Interviewer: The target is a STAS domain-containing protein from Streptosporangiales: MLVAERKDVPDFQRTWAVIALGGSLDEATVDQVEREIQQLGGAGARLIVDVSELHFLDDFGVDMLVLLAHHMHRQGGLMALTDRRGHMRQILGEAGLEGLLPLFGTVAEAMRGLEG

The starting antibody Fv, numbered sequentially along each chain, is: VH: QVQLVQSGAEVKKPGASVKVSCKASGYNFETYFIHWVRQAPGQGLEWMGRILPFDAFIKYAPRLQDRVTMTRDTSTSTVYMELSSLRSEDTAVYYCARGRRPTSASLAYWGQGTTVTVSS VL: DVVMTQSPLSLPVTLGQPASISCKSSQSLVDVNGIRRLNWFQQRPGQSPRRLIYEASKRSSGVPDRFSGSGSGTDFTLKISRVEAEDVGVYYCMQDIQLPLTFGQGTRLEIK

This is the structural model for those sequences.
Amino acid sequence: MLVAERKDVPDFQRTWAVIALGGSLDEATVDQVEREIQQLGGAGARLIVDVSELHFLDDFGVDMLVLLAHHMHRQGGLMALTDRRGHMRQILGEAGLEGLLPLFGTVAEAMRGLEG
Amino acid sequence: QVQLVQSGAEVKKPGASVKVSCKASGYNFETYFIHWVRQAPGQGLEWMGRILPFDAFIKYAPRLQDRVTMTRDTSTSTVYMELSSLRSEDTAVYYCARGRRPTSASLAYWGQGTTVTVSS
Amino acid sequence: DVVMTQSPLSLPVTLGQPASISCKSSQSLVDVNGIRRLNWFQQRPGQSPRRLIYEASKRSSGVPDRFSGSGSGTDFTLKISRVEAEDVGVYYCMQDIQLPLTFGQGTRLEIK
């Protein structure tokens, strides 16, 4: 149903954690996804959540992403979303959240956008 | 329990500004949007905008965006709505409201309202 | 902006009889997940609005079951199966599918 996977992407001075979500992020799955993200751990301050393989995202899923962004902000960290397909852009745009949950097409674009 | 408590009634002259406060309690203030909605006498409801307190992420209604400013003070769990260049048609009851979930705009909790009267 | 149109604007009802209020939107209120983004509010005289119905048909906590919502797409209805004296007030529909949030003009329910 839902898969969270961690990938570390080296950069010059920092390690980015990339976590890929697949399937559905909804009322039934958000607690499990949150636990899996915590269990994957993080080196730190820079998180990219790849939603390219999500097929379903409801209000509970959006709330979880906002709460995760808040958590990263309180730690002095950064968070962005990536979506190779662009299908999540409509959901976030209609909710008025594009500026809160920055969305990029690729991991490389997200790294450049958050650093520059 | 969730409570939204607003500042008291205001009387203003045309051209002045008004700043209405909304003090939140009973929940995690920083993670829920607070919306502002106004109601002119005998009229319907008009959405004015919303603010997410933890980073002051704001959207204003396009019709009001040149005159409305929303701010917050996380230390007092209070949001503010300021409306400038007041006109008689700004006479209304101003409400703050919150959805039941962090990003929800389905406004489940309402402040008691603040009457603002603009008269010459 | 999504335009919300209510009818009737004035609704005198005999105590104990049913009431029905229509709300129409200028575009579909069904989101990409199939959720109907339509809310109903009650405003009693001198009080703040109270949400009765969300997602077109779900009752808020504490709302009596004599209130029901239905509809989809652009046409929605609030029904009160048996009007009671405490139901006097103005009823508003509201869409939350997109910003700005927009309300219907209101329906004033009175006991005749």
């Amino acid at each position: 149903m839902l898969v969270a996977e961690r990938k570390d992407v080296p950069d010059f001075q920092r390690t980015w954690a990339v976590i890929a979500l697949g399937g559905s992020l909804d009322e039934a799955t958000v607690d499990q996804v949150e636990r899996e993200i915590q269990q994957l751990g993080g080196a730190g301050a820079r998180l990219i959540v790849d939603v390219s393989e999500l097929h379903f995202l409801d209000d509970f899923g959006v709330d979880m992403l906002v709460l995760l962004a808040h958590h990263m902000h309180r730690q002095g960290g950064l968070m962005a979303l990536t979506d190779r397909r662009g299908h999540m852009r409509q959901i976030l745009g209609e909710a008025g959240l594009e500026g809160l949950l920055p969305l990029f097409g690729t991991v490389a674009e997200a790294m450049r956008g958050l650093e520059g | 329990q969730v409570q939204l408590v607003q500042s008291g009634a205001e009387v203003k002259k045309p051209g002045a500004s008004v700043k209405v406060s909304c003090k939140a309690s009973g929940y995690n203030f920083e993670t829920y949007f607070i919306h502002w909605v106004r109601q002119a006498p005998g009229q319907g409801l008009e959405w004015m905008g919303r603010i997410l307190p933890f980073d002051a992420f704001i959207k204003y209604a396009p019709r009001l965006q040149d005159r409305v400013t929303m701010t917050r003070d996380t230390s007092t769990s209070t949001v503010y709505m300021e409306l400038s260049s007041l006109r008689s048609e700004d006479t209304a009851v101003y409400y703050c409201a919150r959805g039941r979930r962090p990003t929800s705009a389905s406004l489940a909790y309402w402040g008691q309202g603040t009457t603002v009267t603009v008269s010459s | 902006d999504v335009v919300m149109t209510q009818s009737p604007l004035s609704l005198p009802v005999t105590l104990g009889q049913p009431a029905s209020i229509s709300c129409k939107s200028s575009q579909s209120l069904v989101d990409v997940n199939g959720i109907r983004r339509l809310n109903w509010f009650q405003q009693r005289p001198g009080q703040s609005p109270r949400r009765l119905i969300y997602e077109a048909s779900k009752r808020s906590s504490g709302v009596p079951d004599r209130f029901s919502g239905s509809g989809s797409g652009t046409d929605f209805t609030l029904k009160i199966s048996r009007v009671e004296a405490e139901d006097v007030g103005v009823y508003y529909c509201m869409q939350d599918i997109q910003l700005p949030l927009t309300f219907g003009q209101g329906t004033r329910l009175e006991i005749k």

Designer: Every structure and outcome here is a computed prediction, with nothing measured in a lab.

Interviewer: What does heavy F54T + light L99I do?

Designer: It comes out behind the starting design in the prediction. Heavy Phe54 lies against target His70 and His73, while the smaller threonine reaches only His70. Nearby heavy-chain contacts with target Gly96, Leu97 and Leu100 also disappear. Light residue 99 only grazes the target either way, so losing the ring is the likelier cause.

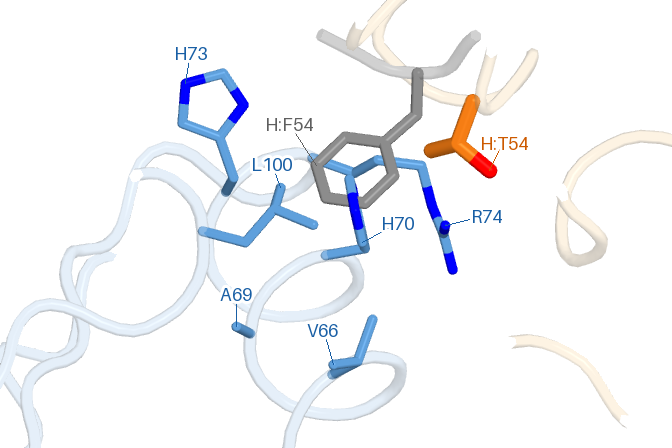
Heavy F54T, with the old side chain gray, the new one orange, and target residues including His70 and His73 blue. These views use one predicted model apiece and draw its polar contacts as dashes; the discussion ignores those that don't recur across predictions.

Interviewer: And light D96N + I97V?

Designer: This design is expected to enhance affinity and becomes the running best. The contacts don't explain why: light residue 96 has no stable target contact, and light residue 97 just brushes target Glu94, before and after.

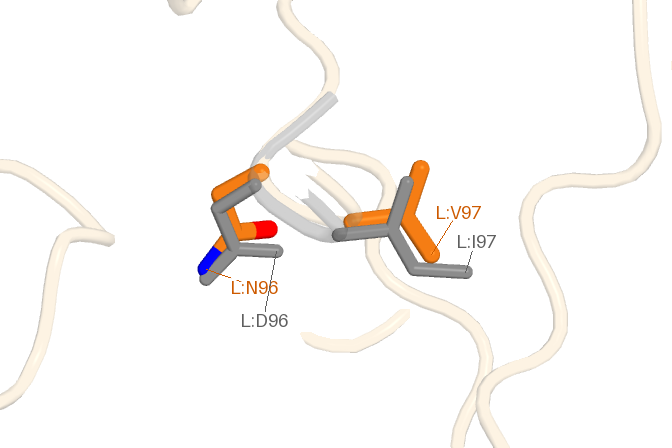
Light D96N + I97V, with no target residue close enough to draw.

Interviewer: On that background, what about heavy E30D + heavy F57D + light N33Y?

Designer: It comes out far behind in the prediction, with no reliable placement on the target. In the running best, heavy Glu30 forms a salt bridge with target Arg74, heavy Phe57 covers target Leu97, Gly99 and Leu100, and light Asn33 hydrogen-bonds to the backbone of target Leu57. Putting a charge against those leucines is plausibly costly, but any of the changes could contribute.

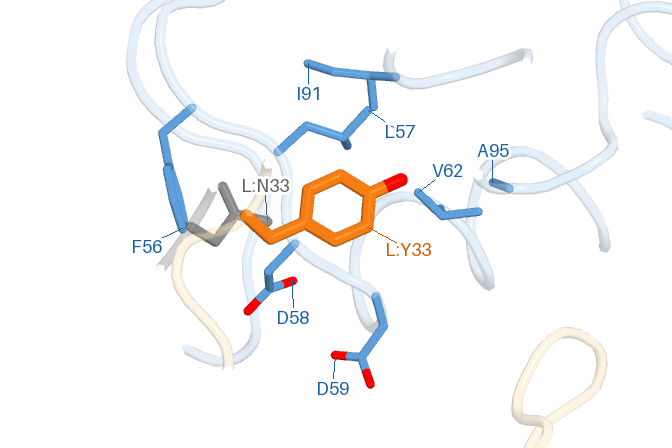
Light N33Y beside target Phe56, Leu57 and Asp58.

Interviewer: How does heavy R50K + T103Q fare?

Designer: It is expected to reduce affinity sharply, and its binding position is uncertain. Heavy Arg50 hydrogen-bonds to the target backbone at Ala95 and Gly96, while heavy Thr103 bonds to target Asp63 through both backbone and side chain. Lysine keeps the charge but lacks arginine's forked hydrogen-bonding group, and glutamine may be too long beside target Val62 and Val66.

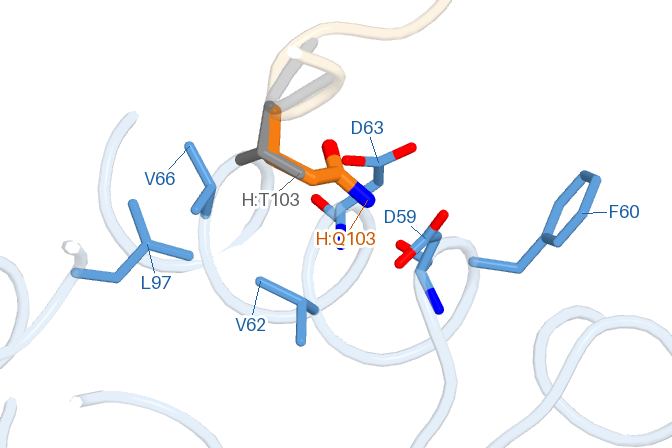
Heavy T103Q, overlaid on the earlier pose, near target Val62, Asp63 and Val66.

Interviewer: What happens with heavy E30K + F54M?

Designer: The prediction puts it far behind the running best. Lysine replaces the salt bridge to target Arg74 with two neighbouring positive charges. Methionine touches target His70 and Arg74 but gives up the ring's contacts with Ala69 and His73. Repulsion and poorer packing may both matter.

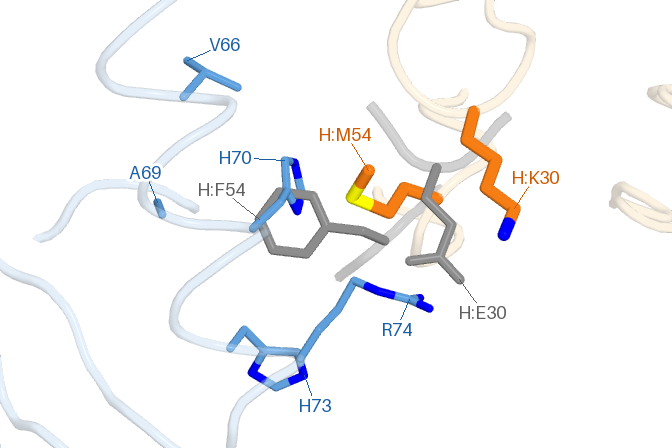
Heavy E30K + F54M near target His70, His73 and Arg74.

Interviewer: And heavy F33V + F54Y + R101I?

Designer: That is expected to reduce affinity greatly, and no dependable complex emerges. Isoleucine cannot reproduce heavy Arg101's salt bridges to target Asp59 and Asp63. Valine may fall short of target Leu97, which heavy Phe33 touches, and tyrosine adds a hydroxyl near the target histidines. Their effects can't be separated.

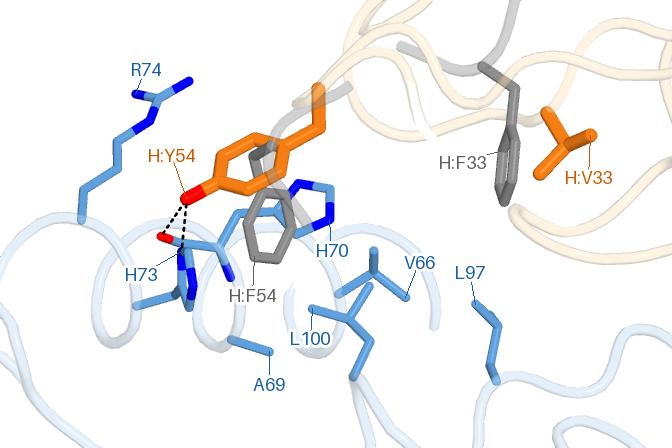
Heavy F33V + F54Y with target His70, His73 and Leu97.

Interviewer: What about heavy R50S + light R37Q?

Designer: It lands far behind in the prediction, without a settled orientation. Serine is probably too short for heavy Arg50's bonds to the target backbone, and neutral glutamine cannot replace light Arg37's salt bridge to target Asp59.

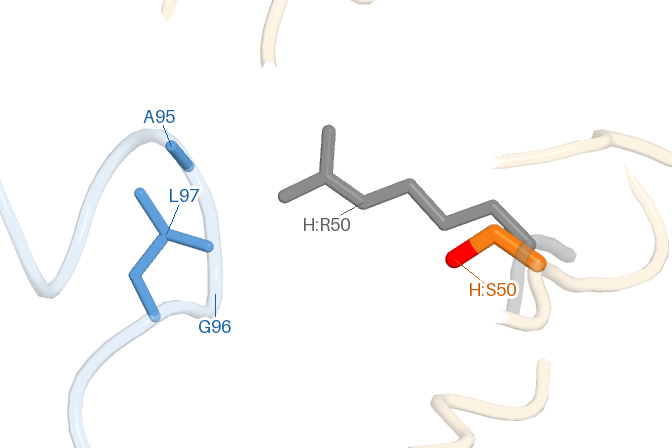
Heavy R50S beside target Ala95, Gly96 and Leu97.

Interviewer: Where does heavy F57M + T103M come out?

Designer: Far behind in the prediction, with the new contacts too uncertain to read. Methionine is hydrophobic, but it lacks the flat face that heavy Phe57 offers target Leu97 and Leu100, and the hydroxyl that heavy Thr103 offers target Asp63. Either loss could be responsible.

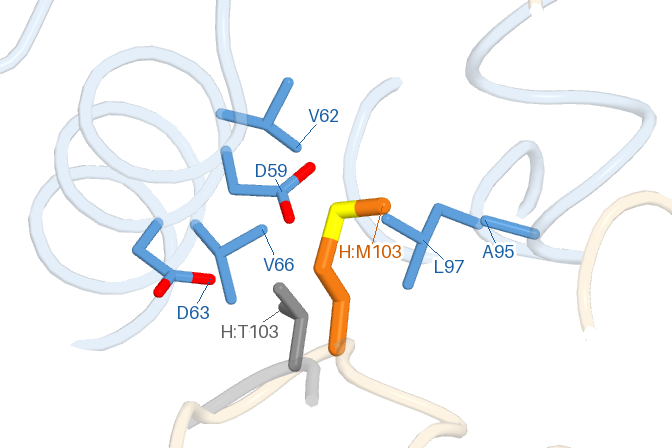
Heavy T103M near target Val62, Asp63 and Val66.

Interviewer: And heavy T31D + light I35V?

Designer: The pair is expected to reduce affinity substantially, leaving no trustworthy pose. Heavy Thr31 rests against target Leu67 and His70, where a partly buried carboxylate may be unwelcome. Light Ile35 has no consistent target contact to lose.

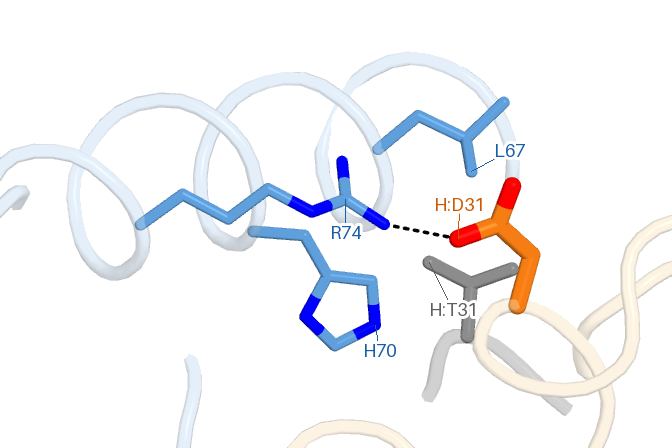
Heavy T31D beside target Leu67, His70 and Arg74.

Interviewer: What does light D31S + I35V give?

Designer: It comes out ahead in the prediction, and both changes carry forward. Light Ser31 grazes target Glu94, and neighbouring light Val32 gains packing and a backbone hydrogen bond with that glutamate, although heavy Thr103 loses contact with target Val62. Removing a negative charge may ease the loop's approach, but neither change is isolated. Since light I35V is tolerated here, heavy T31D looks the likelier problem in the previous design.

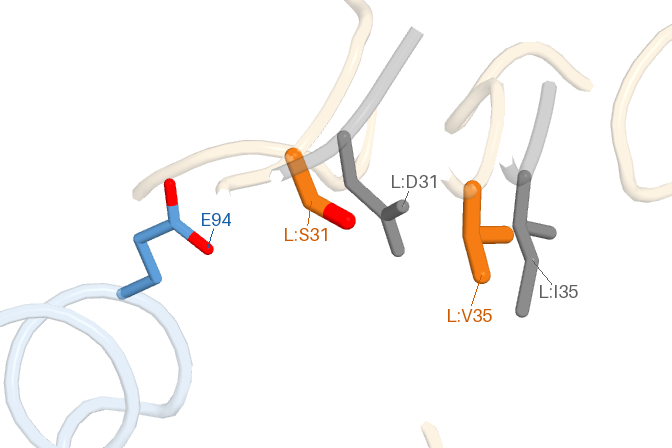
Light D31S + I35V with target Glu94.

Interviewer: How about heavy R50N + heavy R101F + light N33F?

Designer: This one comes out behind the running best in the prediction. Light Phe33 spreads across target Leu54 through Leu57, plus His87 and Ile91, and heavy Phe101 still lies against target Phe60 and Asp63. However, the salt bridge to Asp63 goes, as do the hydrogen bonds to the target backbone at Leu57, Ala95 and Gly96. Broader packing apparently doesn't repay those polar losses.

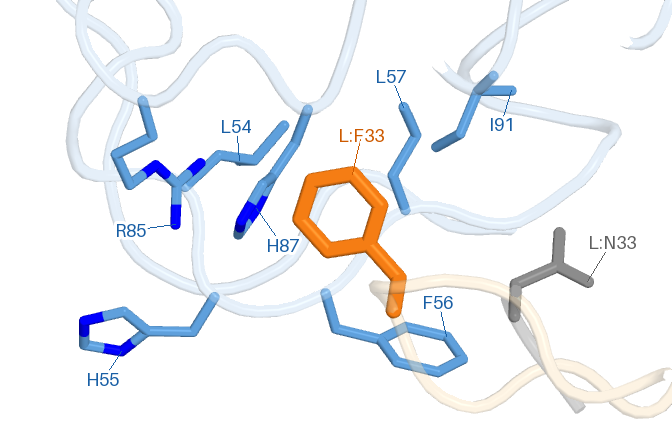
Light N33F among target Phe56, Leu57, His87 and Ile91.

Interviewer: And light S31D + N96T?

Designer: It comes out about level in the prediction, so the running best stays. Light residue 96 still makes no lasting target contact. With aspartate restored, light Val32 loses its backbone bond to target Glu94, while heavy Glu30 and Thr31 gain contacts with target His70. That cautions against crediting the earlier gain to light Ser31 or that bond alone.

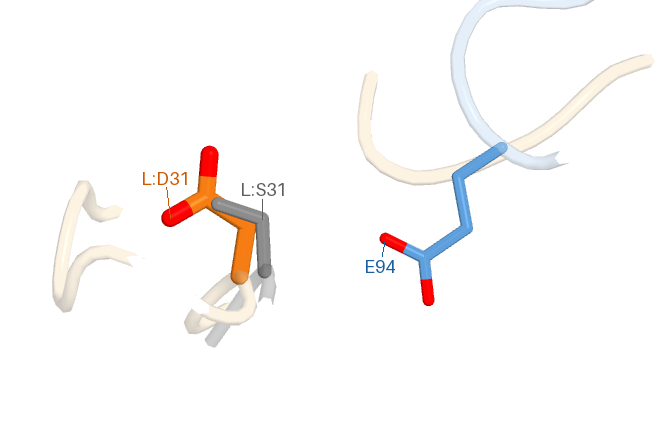
Light S31D near target Glu94.

Interviewer: What comes of heavy D55P + heavy A105S + light V32I?

Designer: Together they are expected to enhance affinity, giving a new running best. Heavy Asp55 only skims target Leu100, whereas proline sits against both Leu100 and His73, so a nonpolar ring may suit that patch better. Light Ile32 keeps valine's contacts with target Gln90, Ile91 and Glu94, and heavy residue 105 has no stable contact either way. Proline offers the most visible explanation, though the credit belongs to the set.

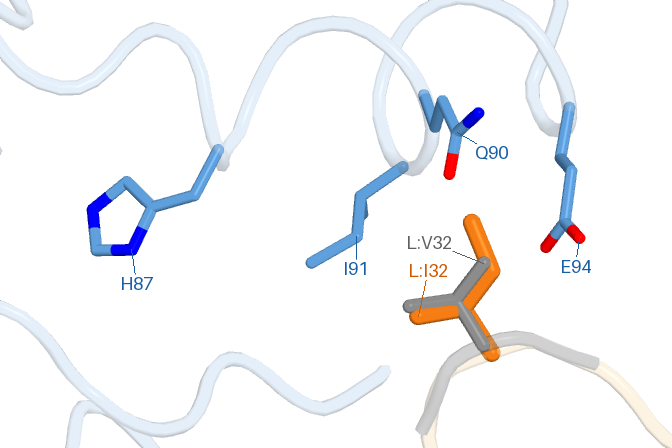
Light V32I beside target Gln90, Ile91 and Glu94.

Interviewer: What about heavy R101W + light S31R + light V97L?

Designer: A large reduction in affinity is expected, and the complex is poorly defined. Tryptophan puts neutral bulk where heavy Arg101 pairs with target Asp59 and Asp63. That seems the main risk, since light Ser31 and Val97 only brush target Glu94, though their larger replacements could also interfere.

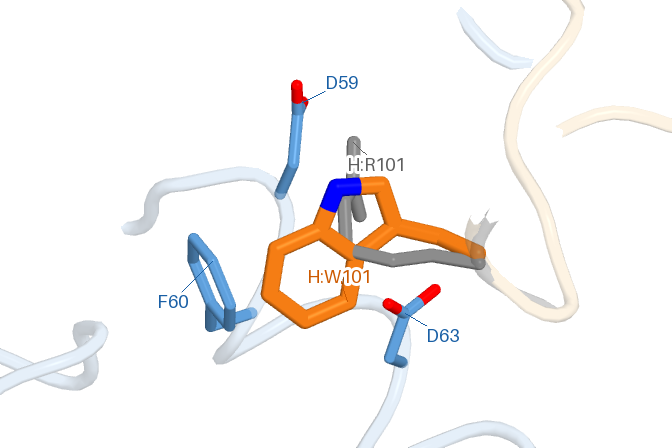
Heavy R101W, overlaid on the earlier pose, with target Asp59, Phe60 and Asp63.

Interviewer: And heavy P55Y + heavy P102N + light R37F?

Designer: It falls far behind in the prediction and cannot be placed reliably. Phenylalanine removes light Arg37's charge pairing with target Asp59. Heavy Pro55 contacts target His73 and Leu100, and heavy Pro102 contacts target Asp63, so replacing them may disturb both packing and loop shape.

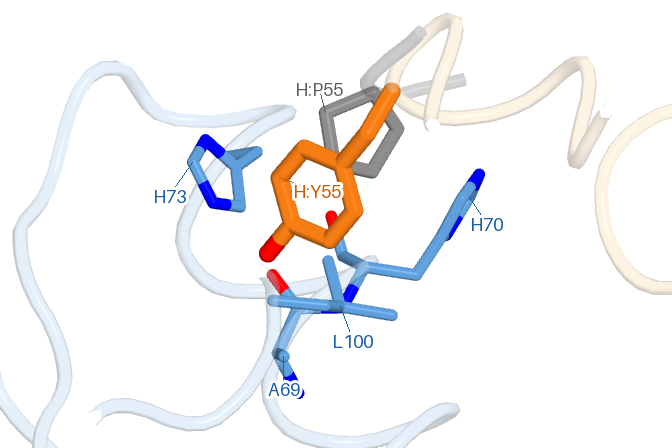
Heavy P55Y, overlaid on the earlier pose, near target His70, His73 and Leu100.

Interviewer: Which design is best overall?

Designer: The one carrying heavy D55P + A105S and light D31S + V32I + I35V + D96N + I97V. It comes out far ahead of the start in the prediction, with a confidently modelled interface: VH: QVQLVQSGAEVKKPGASVKVSCKASGYNFETYFIHWVRQAPGQGLEWMGRILPFPAFIKYAPRLQDRVTMTRDTSTSTVYMELSSLRSEDTAVYYCARGRRPTSSSLAYWGQGTTVTVSS VL: DVVMTQSPLSLPVTLGQPASISCKSSQSLVSINGVRRLNWFQQRPGQSPRRLIYEASKRSSGVPDRFSGSGSGTDFTLKISRVEAEDVGVYYCMQNVQLPLTFGQGTRLEIK

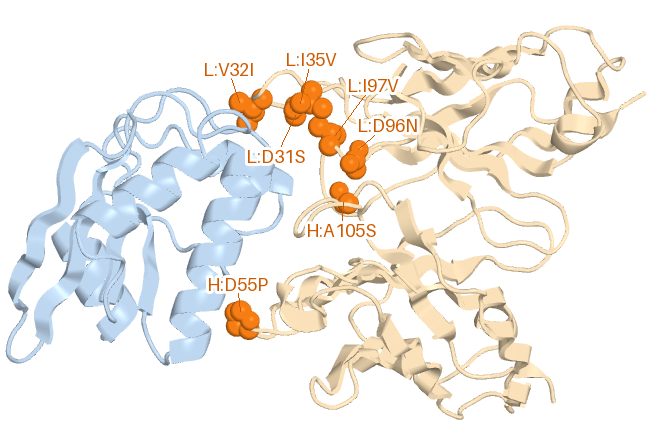
The final complex, with the target pale blue, the binder pale orange and side chains that differ from the start as orange spheres.

Interviewer: What does this target want from a binder?

Designer: The predictions favor positive charge facing target Asp59 and Asp63, supplied by heavy Arg101 and light Arg37, with small, polar heavy Thr103 bonding to Asp63. They favor acidic heavy Glu30 opposite target Arg74, and heavy Arg50 and light Asn33 as hydrogen-bond partners for the target's loop backbones.

Around those, they favor close nonpolar packing: heavy Phe54 on target His70 and His73, heavy Phe33, Leu52, Pro55 and Phe57 around target Leu97 and Leu100, and light Ile32 against target Ile91. Because the changes come in groups, individual preferences remain inferences. Still, the predictions argue against placing acids beside the target's leucines, putting positive charge by its Arg74, replacing the contacting phenylalanines, or trading salt bridges and hydrogen bonds for hydrophobic bulk.